# Mutating a helical minibinder against a fabid ADP-ribosyl cyclase

A phenylalanine on one of the target's strands lay beneath both helices of the starting binder, with aliphatic side chains on one side and an arginine and an aspartate on the other. The target was an ADP-ribosyl cyclase/cyclic ADP-ribose hydrolase from fabids, or possibly one domain of it. All structures and outcomes here were computed, and none was tested experimentally.

Target sequence: MATKTFSSSSSSSRKYDVFLSFRGDDTRLSFTDHLYKSLSDKGIYTFRDDKKLEKGKDVAPELLKAIEESRFAIVIFSKDYASSTWCLVELANIVECKKELGLIVLPVFYHVEVEDVKERTWEFGKAFSKHYKTDSEDDMRKVKEWREALTEVASSIEG

Starting 64-residue binder: MKKKAEFILEIEENEKIIEGMAEIFVEIFKSQGYSPEEIKEMKEEFEKIAKQLREKIEKEAKKQ

That phenylalanine was the target's Phe72, covered by binder Ile17, Ile18 and Met21 from the first helix and Leu53 from the second. Each variant was compared with its parent, the best design up to that point.

## Lys2 to Phe, Ile17 to Tyr and Ile18 to Ser

These mutations came out far behind in the prediction, with no reliable binding mode. Both isoleucines had rested on the target's Phe72, while binder Lys2 had no lasting contact. Enlarging one isoleucine and making the other small and polar may have spoiled that fit.

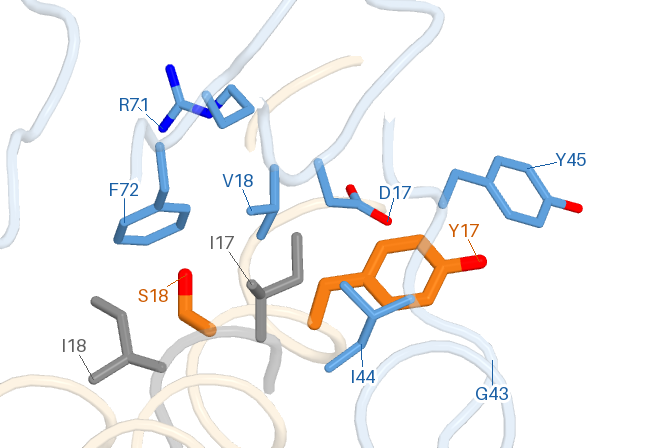
Ile17 to Tyr and Ile18 to Ser near target Asp17, Arg71 and Phe72, with old side chains gray, new ones orange and target residues blue. The close-ups each come from a single predicted structure, whose polar contacts are dashed; the discussion ignores those that don't recur across predictions.

## Lys2 to Glu, Glu10 to Lys and Ile17 to Leu

Predicted affinity decreased. Leu17 kept isoleucine's contacts with target Asp17 and Phe72 and added Ile44 and Arg71, but binder Met21 lost target Ile74. Glu10 had grazed the target's Arg71, which a lysine might repel, and position 2 remained unengaged. No single cause could be assigned.

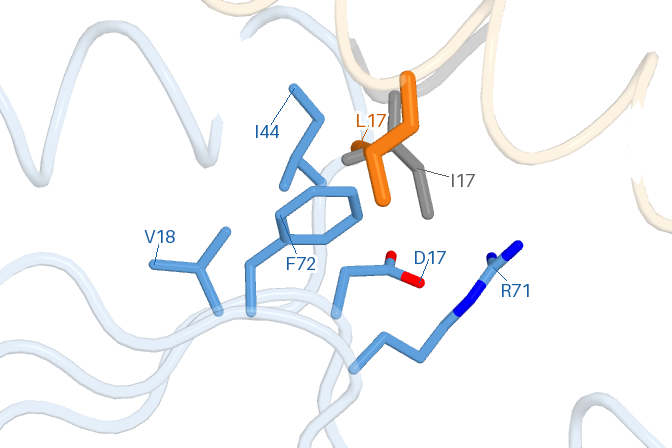
Ile17 to Leu among target Asp17, Ile44, Arg71 and Phe72.

## Ala5 to Glu and Phe29 to Lys

This pair was predicted to strengthen binding and became the parent. Binder Phe29 had only brushed target Val108, and neither new residue held a contact. Charged side chains may have suited these positions, but the contacts did not explain the gain.

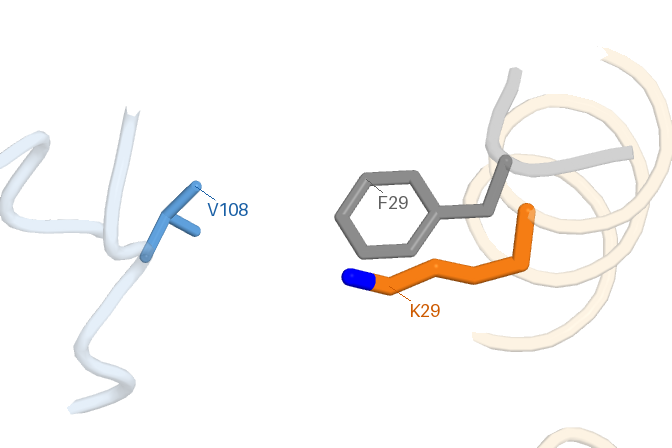
Phe29 to Lys near target Val108.

## Ile17 to Tyr

Alone, this mutation sharply decreased predicted affinity, and the binder could not be placed reliably. The space against target Asp17 and Phe72 had accepted isoleucine and leucine, so the longer, rigid ring probably did not fit. This could also have accounted for the first variant's loss.

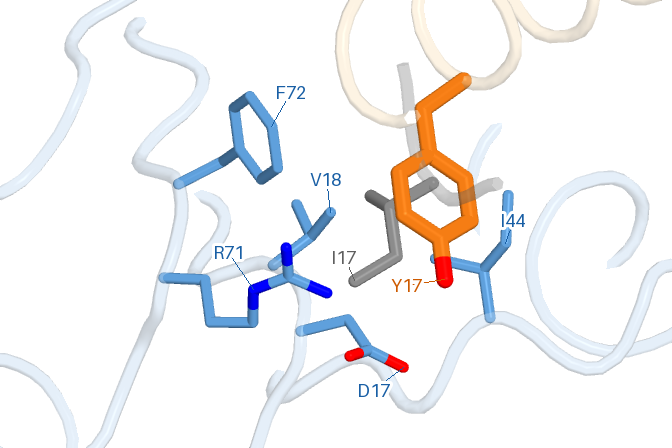
Ile17 to Tyr beside target Asp17, Ile44 and Phe72.

## Gly20 to Asp

The predicted effect was negative. Glycine had lightly touched target Lys42 and Ile44, whereas aspartate packed against Lys42 without forming a salt bridge. A carboxylate so near a nonpolar surface may have shed water for little return.

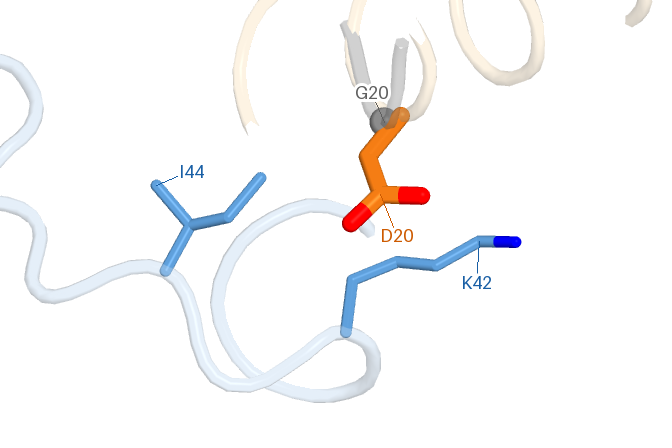
Gly20 to Asp by target Lys42 and Ile44.

## Ile24 to Gln, Glu45 to Met and Phe46 to Gln

The combination was predicted to weaken binding greatly and gave no dependable complex. Binder Ile24 had nestled against target Ser38, Leu39 and Lys42, while Glu45 and Phe46 had skimmed target Ile157 and Leu106, respectively. Either glutamine could have disrupted nonpolar packing.

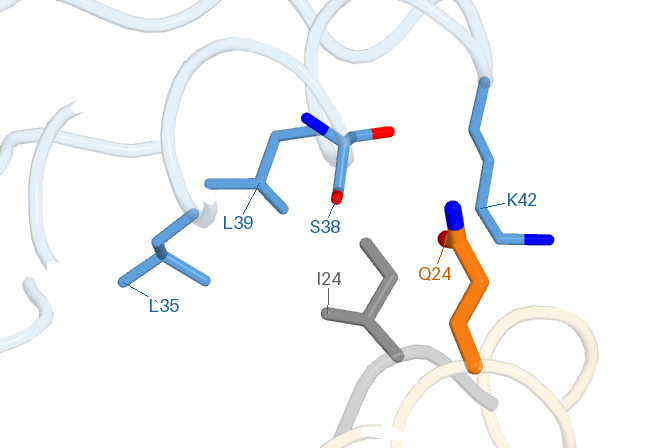
Ile24 to Gln, overlaid on the parent's pose, with target Leu35, Ser38, Leu39 and Lys42.

## Phe25 to Tyr and Glu45 to Asp

Predicted affinity fell steeply, and the binder's placement became uncertain. Phe25 had sat against target Leu35, Ile74 and Val108, an oily surface poorly suited to a hydroxyl. That seemed a likelier cause than shortening the peripheral Glu45, though the two were not separated.

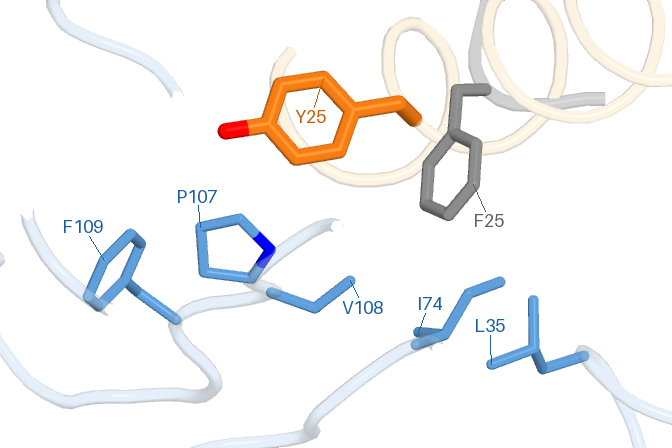
Phe25 to Tyr against target Leu35, Ile74 and Val108.

## Glu23 to Lys, Ile24 to Val and Ile28 to Met

Predicted binding was essentially unchanged, and the parent stayed. Lys23 gave up the salt bridge to target Lys42 but still lay against it, and Val24 kept isoleucine's partners. Met28 added target Leu35 to Phe31 and His34, and binder Met21 reached target Leu39. The extra packing may have offset the lost charge pair.

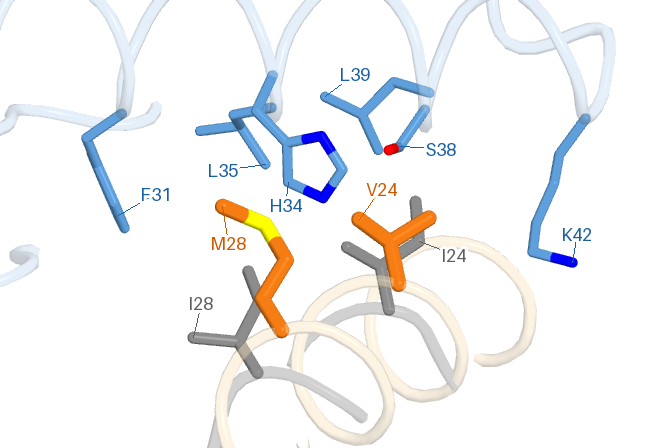
Ile24 to Val and Ile28 to Met along target Phe31, His34, Leu35 and Leu39.

## Lys56 to Glu

The charge reversal came out far behind in the prediction, leaving no credible binding mode. Binder Lys56 had made no persistent target contact, so the contacts offered no explanation. Altered charge balance within the binder was one possibility.

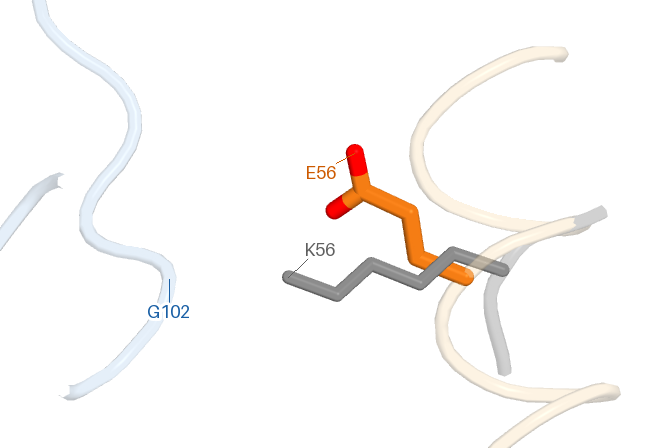
Lys56 to Glu, overlaid on the parent's pose, near target Gly102.

## Phe25 to Ile

This mutation was predicted to diminish binding severely. Isoleucine hardly reached target Leu35, Ile74 and Val108, against which the ring had packed. New contacts from binder Met21, Ile24 and Lys29 did not compensate, suggesting that this position needed reach as well as hydrophobicity.

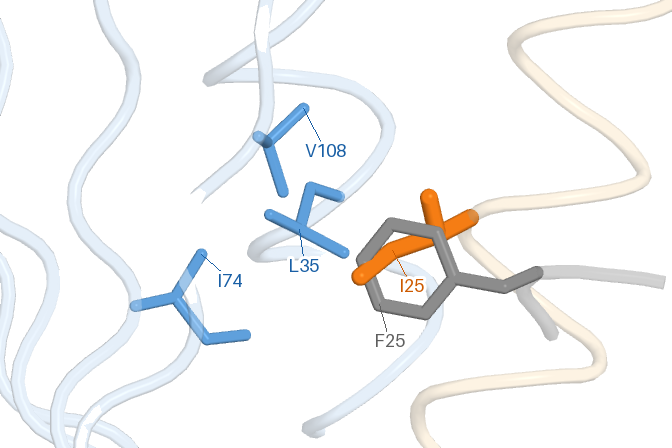
Phe25 to Ile facing target Leu35, Ile74 and Val108.

## Glu23 to Leu

The predicted effect was strongly negative. Leucine lost the salt bridge to target Lys42 and scarcely touched that residue. The charge pair probably mattered, although the earlier Lys23 variant suggested that another long, polar side chain could serve when packing changed elsewhere.

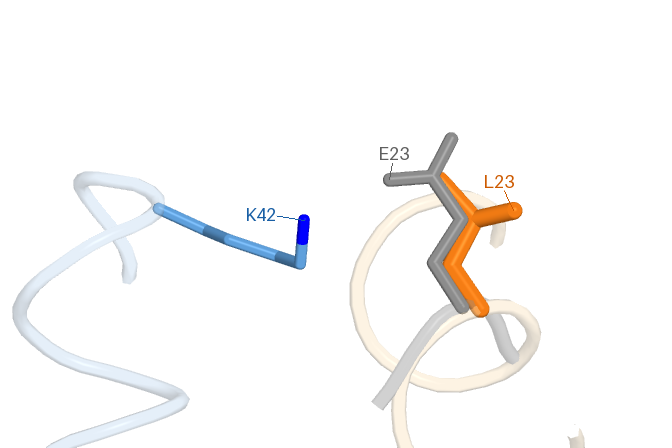
Glu23 to Leu next to target Lys42.

## Glu45 to Leu, Phe46 to Met and Lys56 to Glu

Predicted affinity decreased drastically, and no trustworthy complex emerged. Binder Glu45 and Phe46 had made only glancing contact with target Ile157 and Leu106. Because Lys56 to Glu had done comparable damage alone, little could be learned about the other mutations.

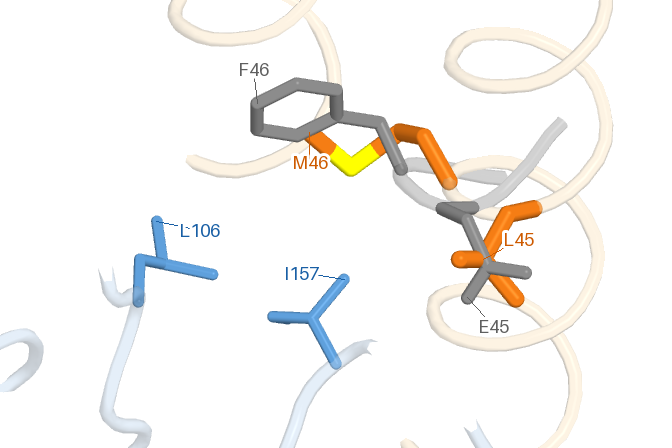
Glu45 to Leu and Phe46 to Met, overlaid on the parent's pose, near target Leu106 and Ile157.

## Ile28 to Gln

Glutamine was predicted to weaken binding greatly, with the binder no longer reliably positioned. Isoleucine had leaned on target Phe31 and His34. Since the similarly long methionine had been tolerated in combination, the amide's polarity was the probable problem.

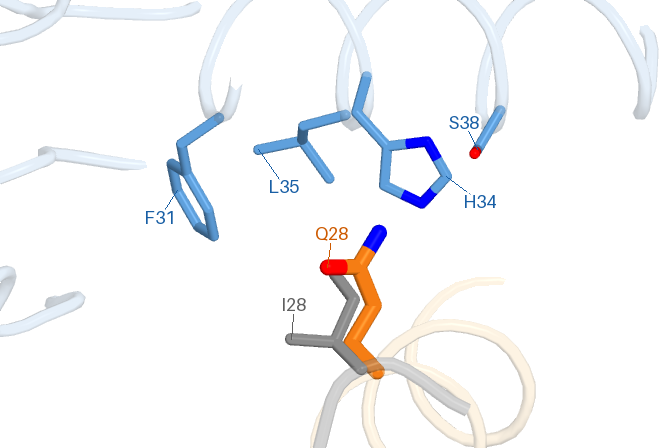
Ile28 to Gln, overlaid on the parent's pose, beside target Phe31 and His34.

## Asn14 to Val

This variant fell far behind in the prediction and lacked a convincing binding mode. Asparagine had hydrogen-bonded to target Arg71, which valine's side chain cannot do. The bond may have anchored this end of the helix.

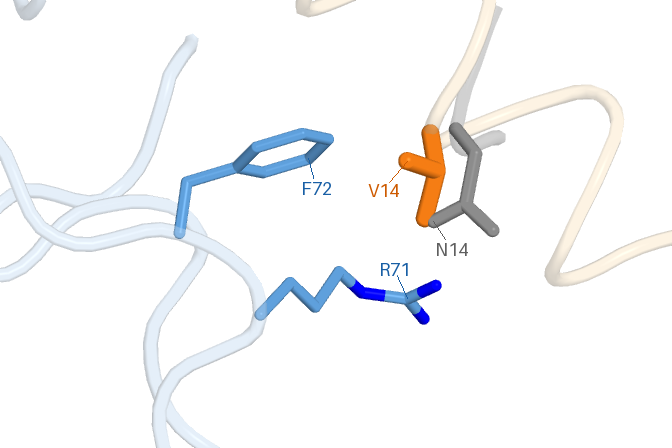
Asn14 to Val near target Arg71 and Phe72.

## Glu13 to Tyr, Ile17 to Leu and Met42 to Glu

Predicted affinity increased, and all three mutations were carried forward. Tyr13 gave up glutamate's salt bridge to target Arg71, but packed against Arg71 and Asp17 and hydrogen-bonded to the latter. Leu17 added target Ile44, while binder position 42 stayed off the interface. Broader coverage plausibly helped, but leucine had also appeared in a losing variant, and no mutation was isolated.

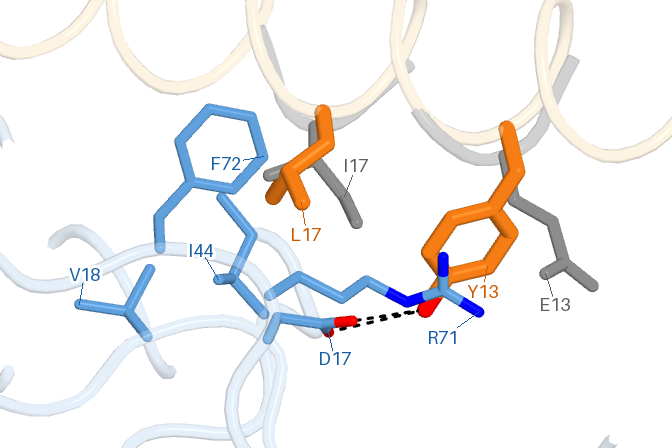
Glu13 to Tyr and Ile17 to Leu with target Asp17, Ile44, Arg71 and Phe72.

## Ile28 to Leu, Glu45 to Phe and Lys48 to Arg

Together these were predicted to diminish binding. Phe45 gained packing against target Leu106 and Ile157, and Arg48 hydrogen-bonded to the Ile157 backbone. Leu28, however, only grazed target Phe31, His34 and Leu35. Loosening isoleucine's hold there may have outweighed the gains on the second helix.

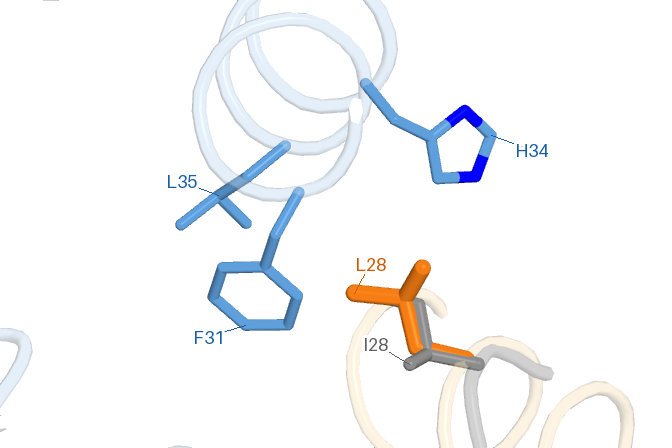
Ile28 to Leu by target Phe31, His34 and Leu35.

## Ile18 to Val, Phe46 to Val and Leu53 to Lys

The variant came out far behind in the prediction. Val18 still met target Phe72, but Val46 lost the light touch on Leu106. Lys53 kept leucine's contact with target Ile104, lay against Phe72 and hydrogen-bonded to the Arg71 backbone. Partly burying its charge while shrinking nonpolar side chains may have cost more than the bond returned.

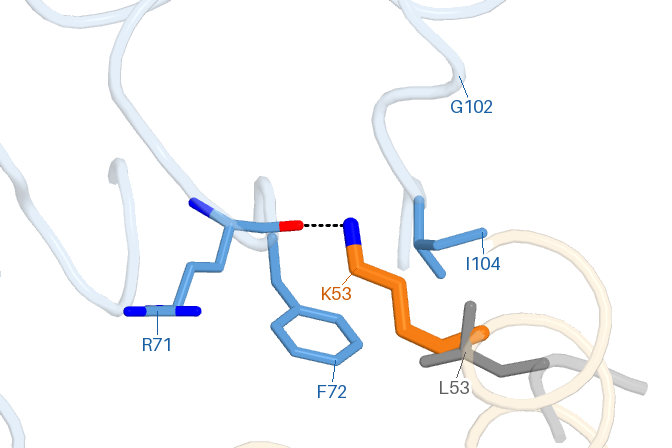
Leu53 to Lys among target Arg71, Phe72 and Ile104.

## Phe7 to Thr

This mutation was predicted to boost binding and was kept. Neither side chain engaged the target, so the effect was presumably indirect. Binder Phe25 traded target Leu35 for Leu106, Phe46 settled onto Leu106, and Ile49 gained target Ile104, suggesting a small shift in how the helices sat.

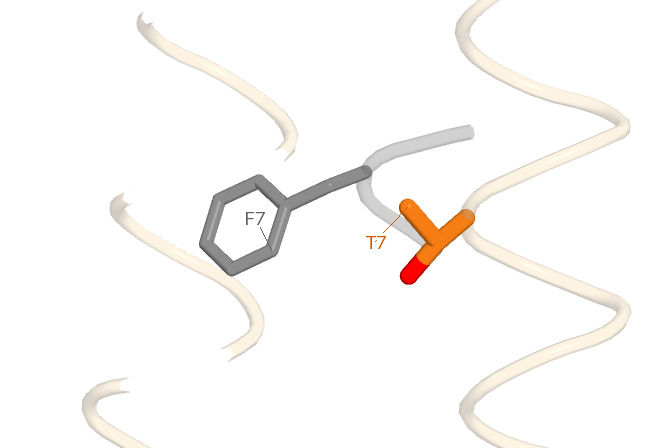
Phe7 to Thr, with no target residue close enough to draw.

## The resulting design

The best design carried Ala5 to Glu, Phe7 to Thr, Glu13 to Tyr, Ile17 to Leu, Phe29 to Lys and Met42 to Glu. It came out far ahead of the start in the prediction, with a confidently modelled interface that also included a hydrogen bond from binder Gln32 to the backbone of target Phe109.

Final sequence: MKKKEETILEIEYNEKLIEGMAEIFVEIKKSQGYSPEEIKEEKEEFEKIAKQLREKIEKEAKKQ

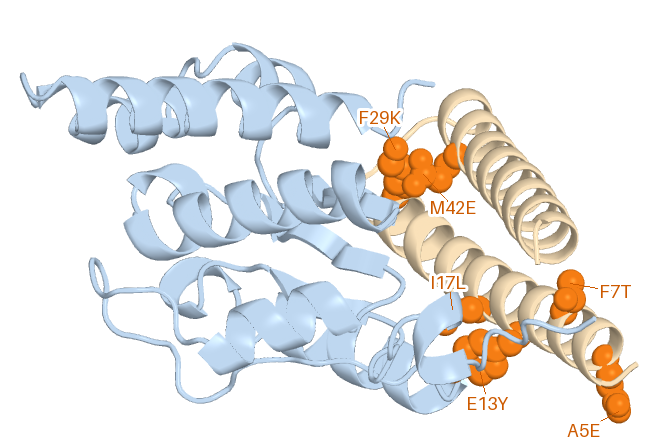
The final complex, with the target pale blue, the binder pale orange and side chains that differ from the start as orange spheres.

## What the predictions favored at this site

The predictions favored a nonpolar stripe along the first helix. Binder Leu17, Ile18 and Met21 covered target Phe72, Phe25 reached target Ile74, Leu106 and Val108, and Ile24 and Ile28 met target Leu39 and Phe31, respectively. Position 17 suited an aliphatic side chain, 25 a phenyl ring, and 28 isoleucine or possibly methionine. From the second helix, Phe46, Ile49 and Leu53 added nonpolar cover over target Leu106 and Ile104.

Polar partners were favored at the edges: binder Asn14 for target Arg71, Glu23 for target Lys42 and, less certainly, Tyr13 for target Asp17. The computed results argued against binder Tyr17, Asp20, Leu23, Val14, Ile25 and Gln28, and against Glu56 despite the lack of a steady contact at that position. Polar replacements for Phe7 and, alongside Ala5 to Glu, for Phe29 were favored, so residues outside the interface also deserved attention.